# Fitting a helical minibinder to a tRNA methyltransferase

The site on this tRNA (guanine-N(7)-)-methyltransferase from Spirochaetaceae poses a problem of mixed chemistry. Leucine, isoleucine and proline side chains lie among charged residues and exposed loop backbone, so a binder has to cover nonpolar surface while leaving polar groups with partners or access to water.

Target sequence: MTHIKSYVIRQARMSDSQRRHLEEHLHKYRLDYRPDDRSLGGILPSACPVVVEIGFGMGDATAELALADPETLFIGIEVHRPGIGKLVRAIEESDIHNIRIIQHDAVEVLRDMVPPDSLDGIHVFFPDPWQKKRHHKRRLLQAGFVHEAAARLKPGGYLYAVTDWEDYAEQILQVCSHEPLLENQADGFHPPLSWRPNTAFERKGLEKDHRIREVFFRKKRP

Starting binder, 66 residues: MSREEERREERLRRAKRLFERAQRVLEELKEKQESDGPPDPWLEAFINEYSESVEKYKKEIEELER

Here is the predicted structure of the unmutated complex.
């Protein structure tokens, strides 16, 4: 089934060394896309928290969080090969054991692989803002997607979204506020979380004088 | 207790917590393997990874207790 993609596949150049490294090591961390109903349910441990990061880009936040919290299993979803390659290198260089990677469309992964009520958290950091109004349909964090993401969270599980685009931040806040399954954990935007990946976020913000907005909602308990 | 001894004790408590968590995850994964019919390569890979983590933390605990 086809949906409007929230990303553009960009074939950024990889050196032969980068490509060879990725091809040599990715298989150790990759979970292939399986359009079997709820296929992650058969392997995800309940004895540790499971957090999905959607569109991890170059993987700086993912690696930082996994190093800081080795008790949590992080599953990164990304389509961009150079970003995946960079994360794989970070995993190898830092001997990280709690990251897995799904190279596939995140909407399809959540729909087809993730059981309801199974995730402890979902991270969406700096999603593409699609600045022009005619492109806003391509934004990831719209009502339909937020509902599907909320359905995959455990009761008390969280959705944490971060952007430096004020217009998109306001949309994310409104969409999440109108989602019946979610409850805002702040009055509006959330102050920085104590465990946020500060180094990765600071690196992202160094080139701009843009205010970073954070949105943090939890799935209601029955 | 010296500051260095306090840091060692904190590292030891952390290593023991991680060891116990990895053991619980490993036990759960092995139970899934026994219950779910044919071998799943993902499940086998997770079992291998958590088995390695258990051994890693066990060694760290032994070194810190030496």
């Amino acid at each position: 089934m086809t949906h409007i993609k929230s990303y553009v596949i960009r074939q950024a150049r990889m050196s032969d060394s980068q490509r060879r490294h990725l091809e040599e090591h990715l298989h150790k961390y990759r979970l292939d896309y399986r359009p079997d109903d709820r296929s992650l349910g058969g392997i995800l441990p309940s004895a540790c928290p499971v957090v999905v990061e959607i569109g991890f880009g170059m993987g700086d936040a993912t690696a930082e969080l996994a190093l800081a919290d080795p008790e949590t299993l992080f599953i990164g979803i990304e389509v961009h090969r150079p970003g995946i390659g960079k994360l794989v290198r970070a995993i190898e260089e830092s001997d990280i054991h709690n990251i897995r990677i799904i190279q596939h469309d995140a909407v399809e992964v959540l729909r087809d692989m993730v059981p309801p009520d199974s995730l402890d958290g979902i991270h969406v950091f700096f999603p593409d803002p699609w600045q022009k109004k005619r492109h806003h349909k391509r934004r990831l964090l719209q009502a339909g997607f937020v509902h599907e993401a909320a359905a995959r969270l455990k009761p008390g599980g969280y959705l944490y979204a971060v952007t430096d685009w004020e217009d998109y931040a306001e949309q994310i806040l409104q969409v999440c506020s109108h989602e019946p399954l979610l409850e805002n954990q702040a009055d509006g935007f959330h102050p920085p979380l104590s465990w946020r990946p500060n180094t990765a976020f600071e690196r992202k913000g160094l080139e701009k004088d843009h205010r970073i907005r954070e949105v943090f909602f939890r799935k209601k308990r029955p | 207790m010296s500051r260095e001894e306090e840091r060692r004790e904190e590292r030891l408590r952390r290593a023991k917590r991680l060891f116990e968590r990895a053991q619980r995850v490993l036990e759960e994964l092995k139970e899934k393997q026994e219950s779910d019919g044919p071998p799943d390569p993902w499940l086998e890979a997770f079992i291998n990874e958590y088995s390695e983590s258990v051994e890693k933390y066990k060694k760290e605990i032994e070194e810190l207790e030496r």

All structures and outcomes described here were computed, and none was measured.

In the starting model, the binder's first helix ran along target P45 to C48, P70 and E71. Its second helix set W42 and F46 against a patch around target L31 and I43. Each design was compared with the parent sequence, meaning the best one found up to that point.

## D40S

D40S, in the loop between the binder's helices, was predicted to be neutral. The aspartate had formed a salt bridge with target R34, whereas the serine lay against target A47 in a different binding pose. Because the binder had moved, this was no clean test of the salt bridge. D40 stayed.

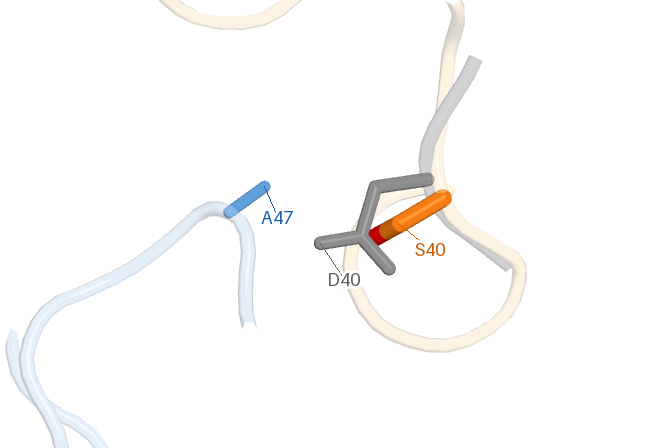
D40S near target A47, with the old binder laid onto the new pose; in the close-ups the old side chain is gray, the new one orange and target residues blue. Here and below, any dashes link polar atoms that lie close in one sampled model; the text counts only contacts that most of the models share.

## R17Y

With R17Y in the first helix, predicted binding was weaker. The arginine had rested against target E71 and formed a salt bridge with it, and the variant could not be placed with confidence. Tyrosine has no positive charge to offer a carboxylate, which may explain the loss. R17 was retained.

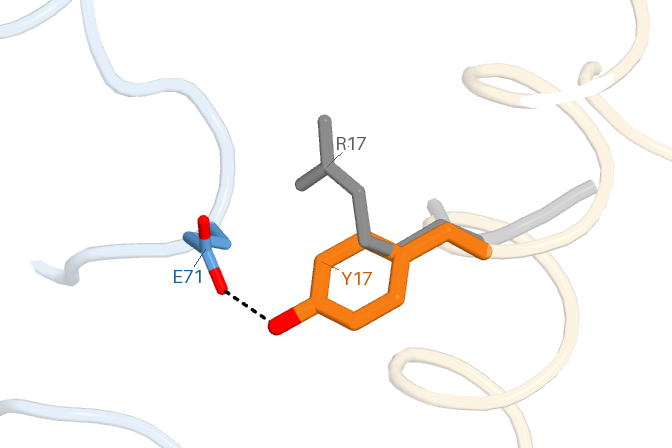
R17Y beside target E71.

## L29A

L29A, further along the first helix, was inferior by the score. The leucine had only grazed target I43, yet with alanine no reliable pose emerged. Shortening the side chain may have removed nonpolar bulk needed between helix and target, and the change was dropped.

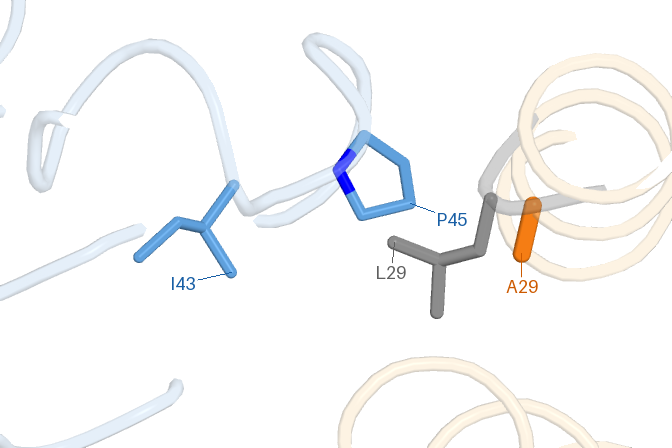
L29A with target I43 and P45.

## K32S

The K32S design was predicted to bind more weakly. This first-helix lysine had made glancing contact with target G41, G42 and L44, and the serine variant had no dependable pose. Serine is probably too short to reach that stretch of backbone, so the lysine remained.

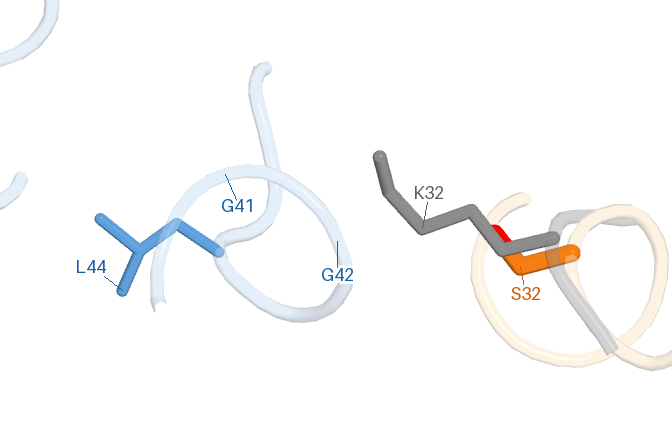
K32S laid onto the earlier design's pose, with target G41, G42 and L44.

## L43K

L43K, in the second helix, was predicted to be deleterious. The leucine had sat at the edge of target G42 and I43, and the variant's placement was uncertain. A charge may be poorly tolerated beside that nonpolar surface. The parent sequence was unchanged.

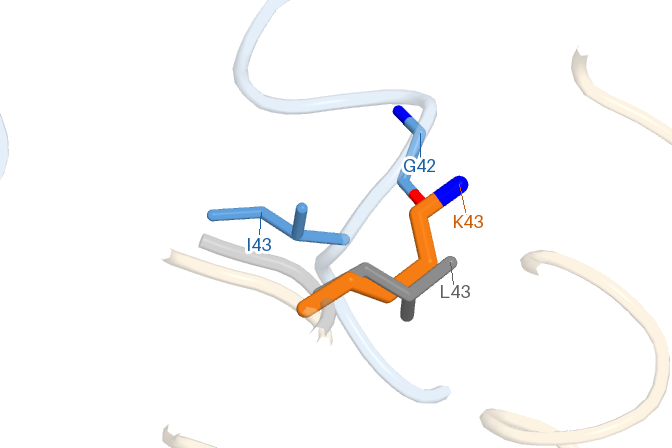
L43K near target G42 and I43.

## L29F

With L29F, predicted affinity was much higher. Where leucine had just brushed target I43, phenylalanine packed against target P45. Elsewhere, binder K32 settled against target I43, and binder E52 and S53 met target H97, while binder V25 and E49 lost their packing on target P45 and H97, respectively.

An aromatic face is a good partner for a proline ring. Together with the alanine result, this suggested that the position rewards nonpolar bulk, although the shifts along both helices may have contributed too. This design became the parent sequence.

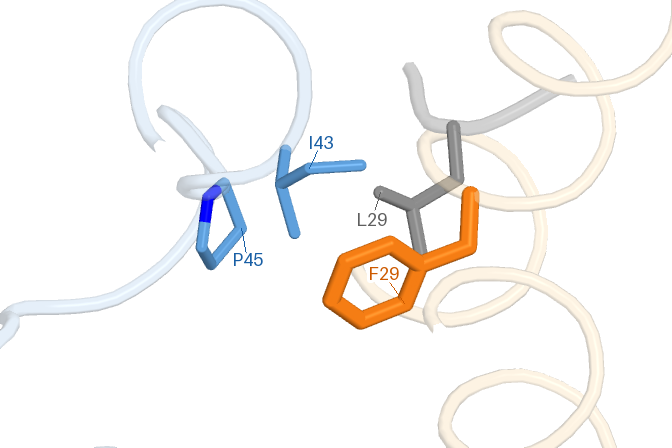
L29F with target I43 and P45.

## K32M

On the new parent sequence, K32M was predicted to bind more weakly. Lysine and methionine both lay against target I43, so the contacts did not account for the difference. Methionine offers similar reach without the charged amine, hinting that the polar tip mattered. It was not adopted.

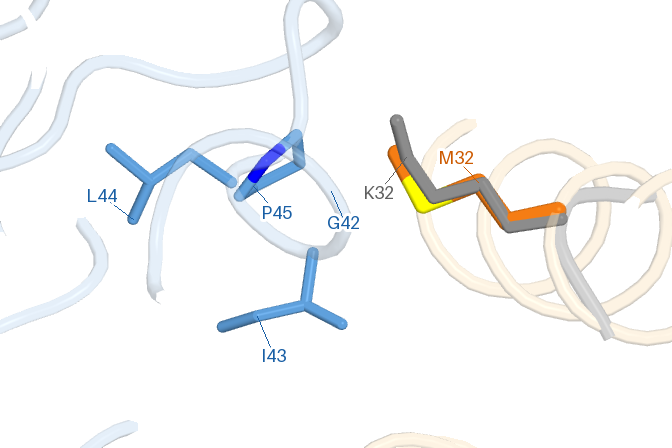
K32M alongside target G42, I43, L44 and P45.

## E52L

E52L, in the second helix, was superior by the score. Both side chains packed against target H97, and no new contact explained the gain. One possibility is that an uncharged residue is easier to shelter against the histidine ring than a carboxylate, which must give up water. The change joined L29F in the parent sequence.

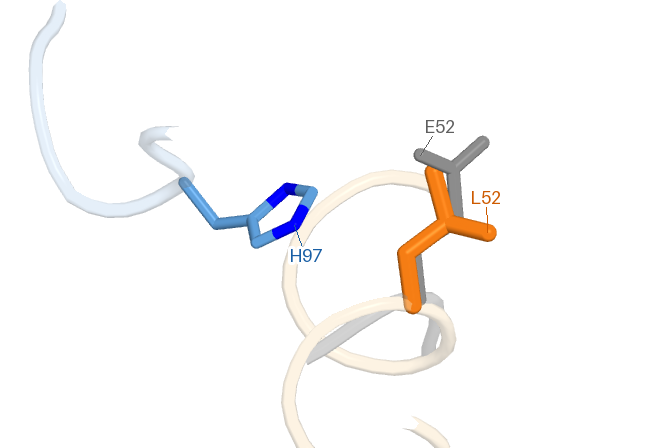
E52L against target H97.

## R7E

R7E, early in the first helix, left predicted binding about the same. Neither residue had a lasting contact with the target, which probably explains why even a charge reversal was tolerated. R7 was kept.

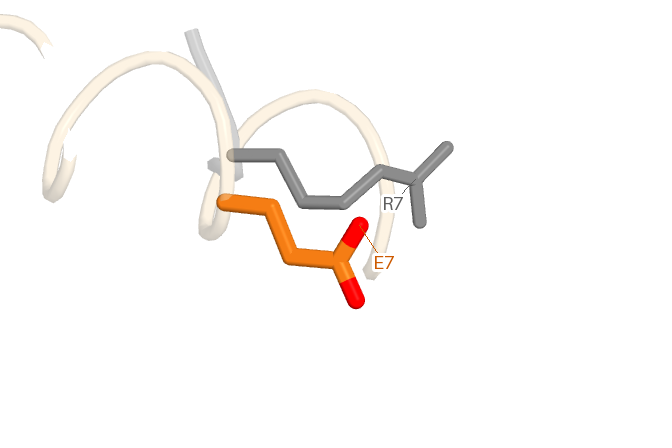
R7E, with no target residue close enough to be drawn.

## K32M with L52 in place

When K32M was made on the parent sequence carrying L52, predicted binding was weaker. Here the lysine both packed against target I43 and donated a hydrogen bond to the backbone of target G42. Methionine preserved only the packing. This supported the inference that the position needs length and a hydrogen-bond donor together, a pairing that neither serine nor methionine supplies. K32 stayed.

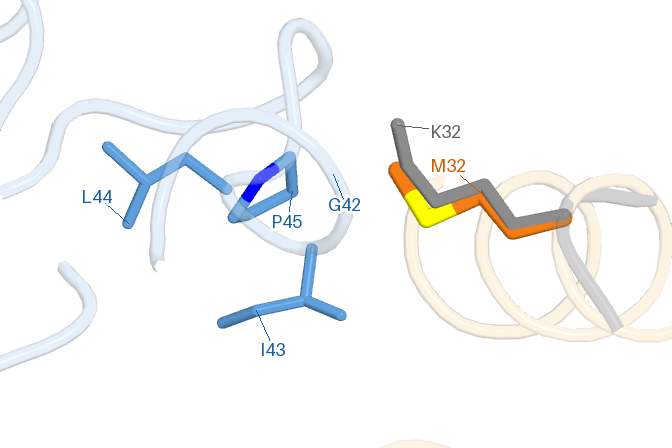
K32M in the L52 background, with target G42, I43, L44 and P45.

## W42Y

W42Y, near the start of the second helix, gave lower predicted affinity. Tryptophan had spread across target L31, D32, R34, L40, I43 and M113. Tyrosine still met L31, D32 and R34 and added hydrogen bonds to the side chain and backbone of target D32, but it lost the nonpolar L40, I43 and M113.

The new hydrogen bonds, which must compete with water, apparently could not repay the surface that the larger indole ring had covered. Tryptophan was retained.

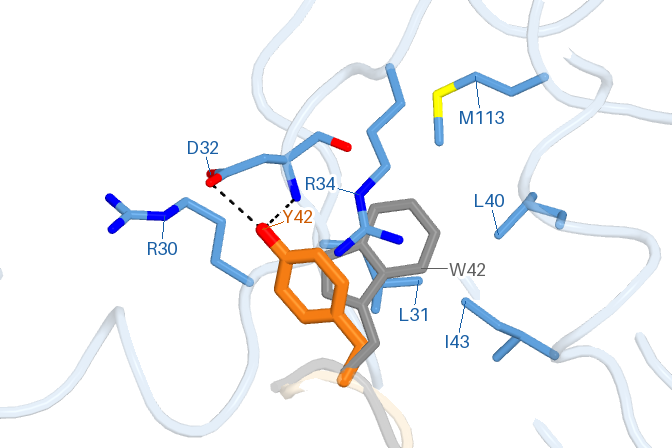
W42Y among target R30, L31, D32, R34, L40, I43 and M113.

## L18T

The first-helix change L18T was predicted to be beneficial. Leucine had touched target P70 and E71, while threonine touched only P70, and binder K32 also lost its packing on target I43. Those losses do not explain an improvement. A smaller, more polar residue may simply sit more comfortably next to the salt bridges around target E71. T18 was carried forward with F29 and L52.

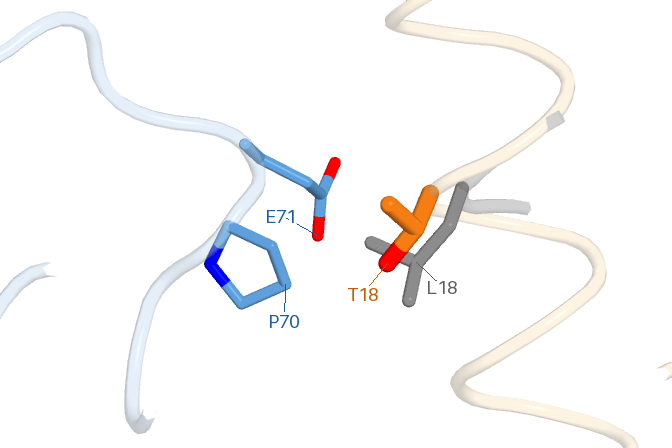
L18T beside target P70 and E71.

## F46K

With F46K in the second helix, predicted binding was far weaker. The phenylalanine had nestled among target L31, I43, L73 and R100, and the lysine variant yielded no trustworthy pose. Lysine would bring a positive charge into a largely nonpolar patch and close to an arginine, a likely double penalty. F46 remained.

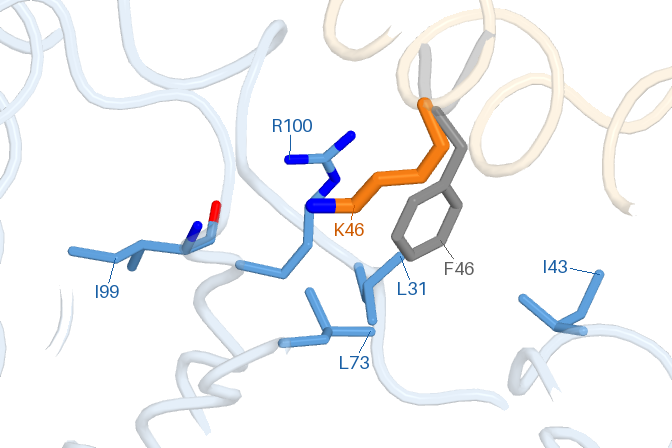
F46K laid onto the earlier design's pose, with target L31, I43, L73, I99 and R100.

## E49F

E49F, one helical turn further on, was predicted to be strongly deleterious. The glutamate had packed against target Y29 and R100 and hydrogen-bonded to target H97. Phenylalanine touched all of these and target N98, but the hydrogen bond was gone, and binder L52 lost contact with H97.

In the first helix, V25 gained packing on target P45, F29 gained packing on target I43, and K32 formed a hydrogen bond to the backbone of target L44. These additions evidently did not make up for replacing an acid near the target's histidine and arginine. The design was set aside.

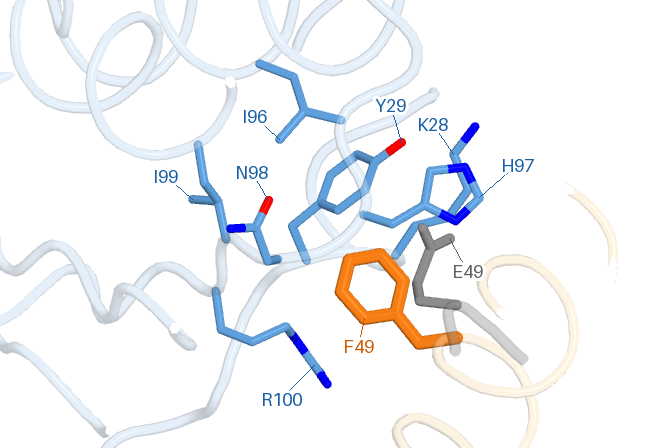
E49F with target K28, Y29, I96, H97, N98, I99 and R100.

## E49D

Predicted affinity was essentially unchanged by E49D. Aspartate kept the hydrogen bond to target H97, packed against that residue and formed a salt bridge with target R100, while giving up the contact with target Y29. The carboxylate thus seemed to matter more than the exact length of the side chain. The parent sequence kept E49.

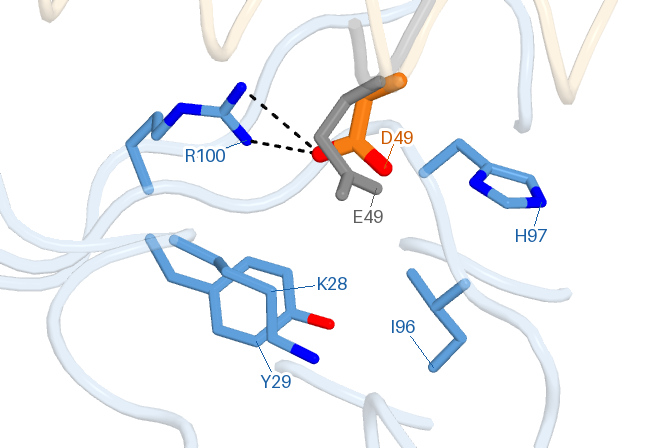
E49D with target K28, Y29, I96, H97 and R100.

## E49Y

The E49Y design was far inferior by the score. Tyrosine lay against target K28, Y29 and R100 without the glutamate's hydrogen bond to target H97. Binder S53 gained a backbone hydrogen bond with H97 and binder K56 packed against it, but binder L52 again lost its contact there.

Both aromatic residues had fared badly where both acids were accepted, pointing to a need for negative charge, limited room for a ring, or both. E49 stayed.

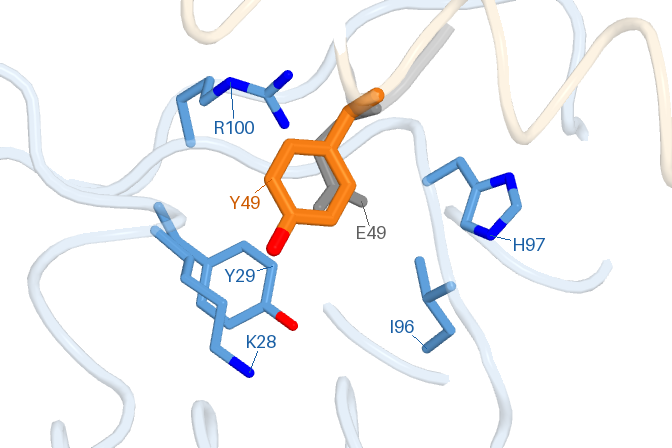
E49Y with target K28, Y29, I96, H97 and R100.

## R14F

R14F, in the first helix, was predicted to be neutral. The arginine had no persistent target contact, and phenylalanine reached target P70. Unlike the ring at binder position 29, this one met a proline without clear benefit, perhaps because it lay at the exposed rim of the interface. It was not carried forward.

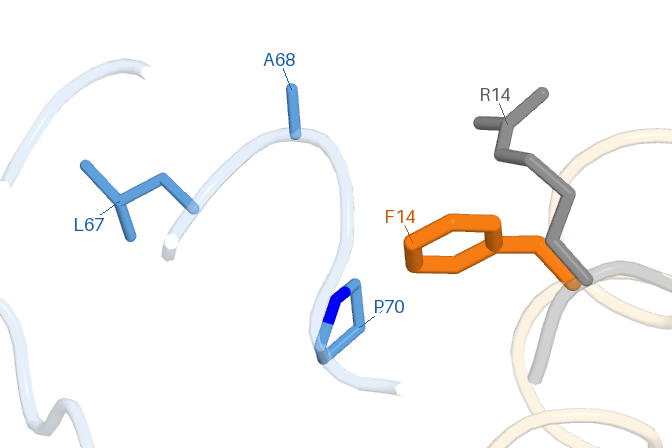
R14F near target L67, A68 and P70.

## L52A

With L52A, predicted binding was about as strong as before. Alanine still touched target H97, as leucine had. The earlier gain from E52L therefore probably owed more to removing the glutamate than to leucine's size. L52 remained in the parent sequence.

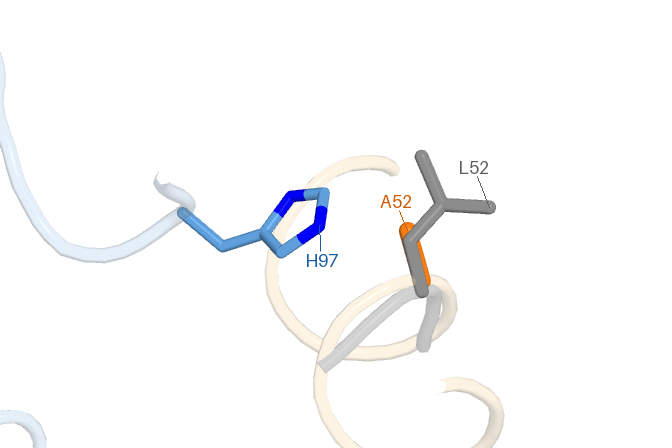
L52A against target H97.

## The resulting binder

The best design overall carried L18T+L29F+E52L. It was predicted to bind much more tightly than the starting binder, and its interface was modelled with confidence.

Final sequence: MSREEERREERLRRAKRTFERAQRVLEEFKEKQESDGPPDPWLEAFINEYSLSVEKYKKEIEELER

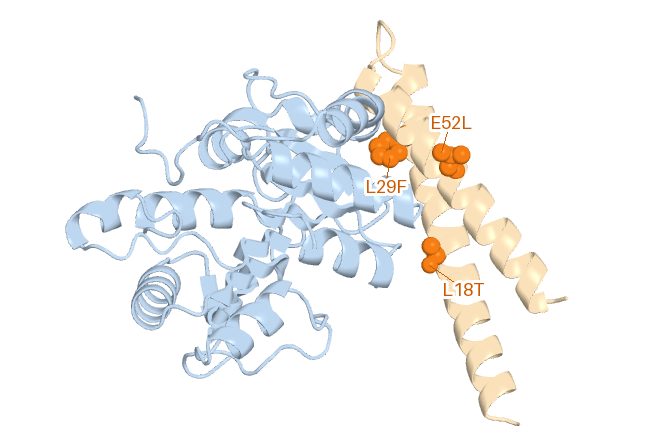
The final complex, with the target in pale blue, the binder in pale orange and the side chains that differ from the start as orange spheres.

## What this target wants from a binder

The predictions favor large aromatic side chains on the nonpolar parts of the site: binder W42 and F46 over the patch around target L31 and I43, and binder F29 against target P45. Leucine at binder position 43 was preferred to lysine beside that patch.

Around this core, they favor matched polar groups. Binder R17 paired with target E71, binder K32 offered a long donor to the target G42 backbone, and either acid at binder position 49 suited target H97 and R100. Binder R21 and E28 also hydrogen-bonded to the target's S46 and A47 loop, though neither was varied. Threonine was preferred to leucine at binder position 18, and either leucine or alanine served at 52.

The models argue against positive charge at binder positions 43 and 46, smaller side chains at 29 and 42, loss of the basic residues at 17 and 32, aromatic rings at 49 and glutamate at 52. Extra contacts alone were a poor guide to predicted affinity, which appeared to depend more on matching each side chain's chemistry to the surface beneath it.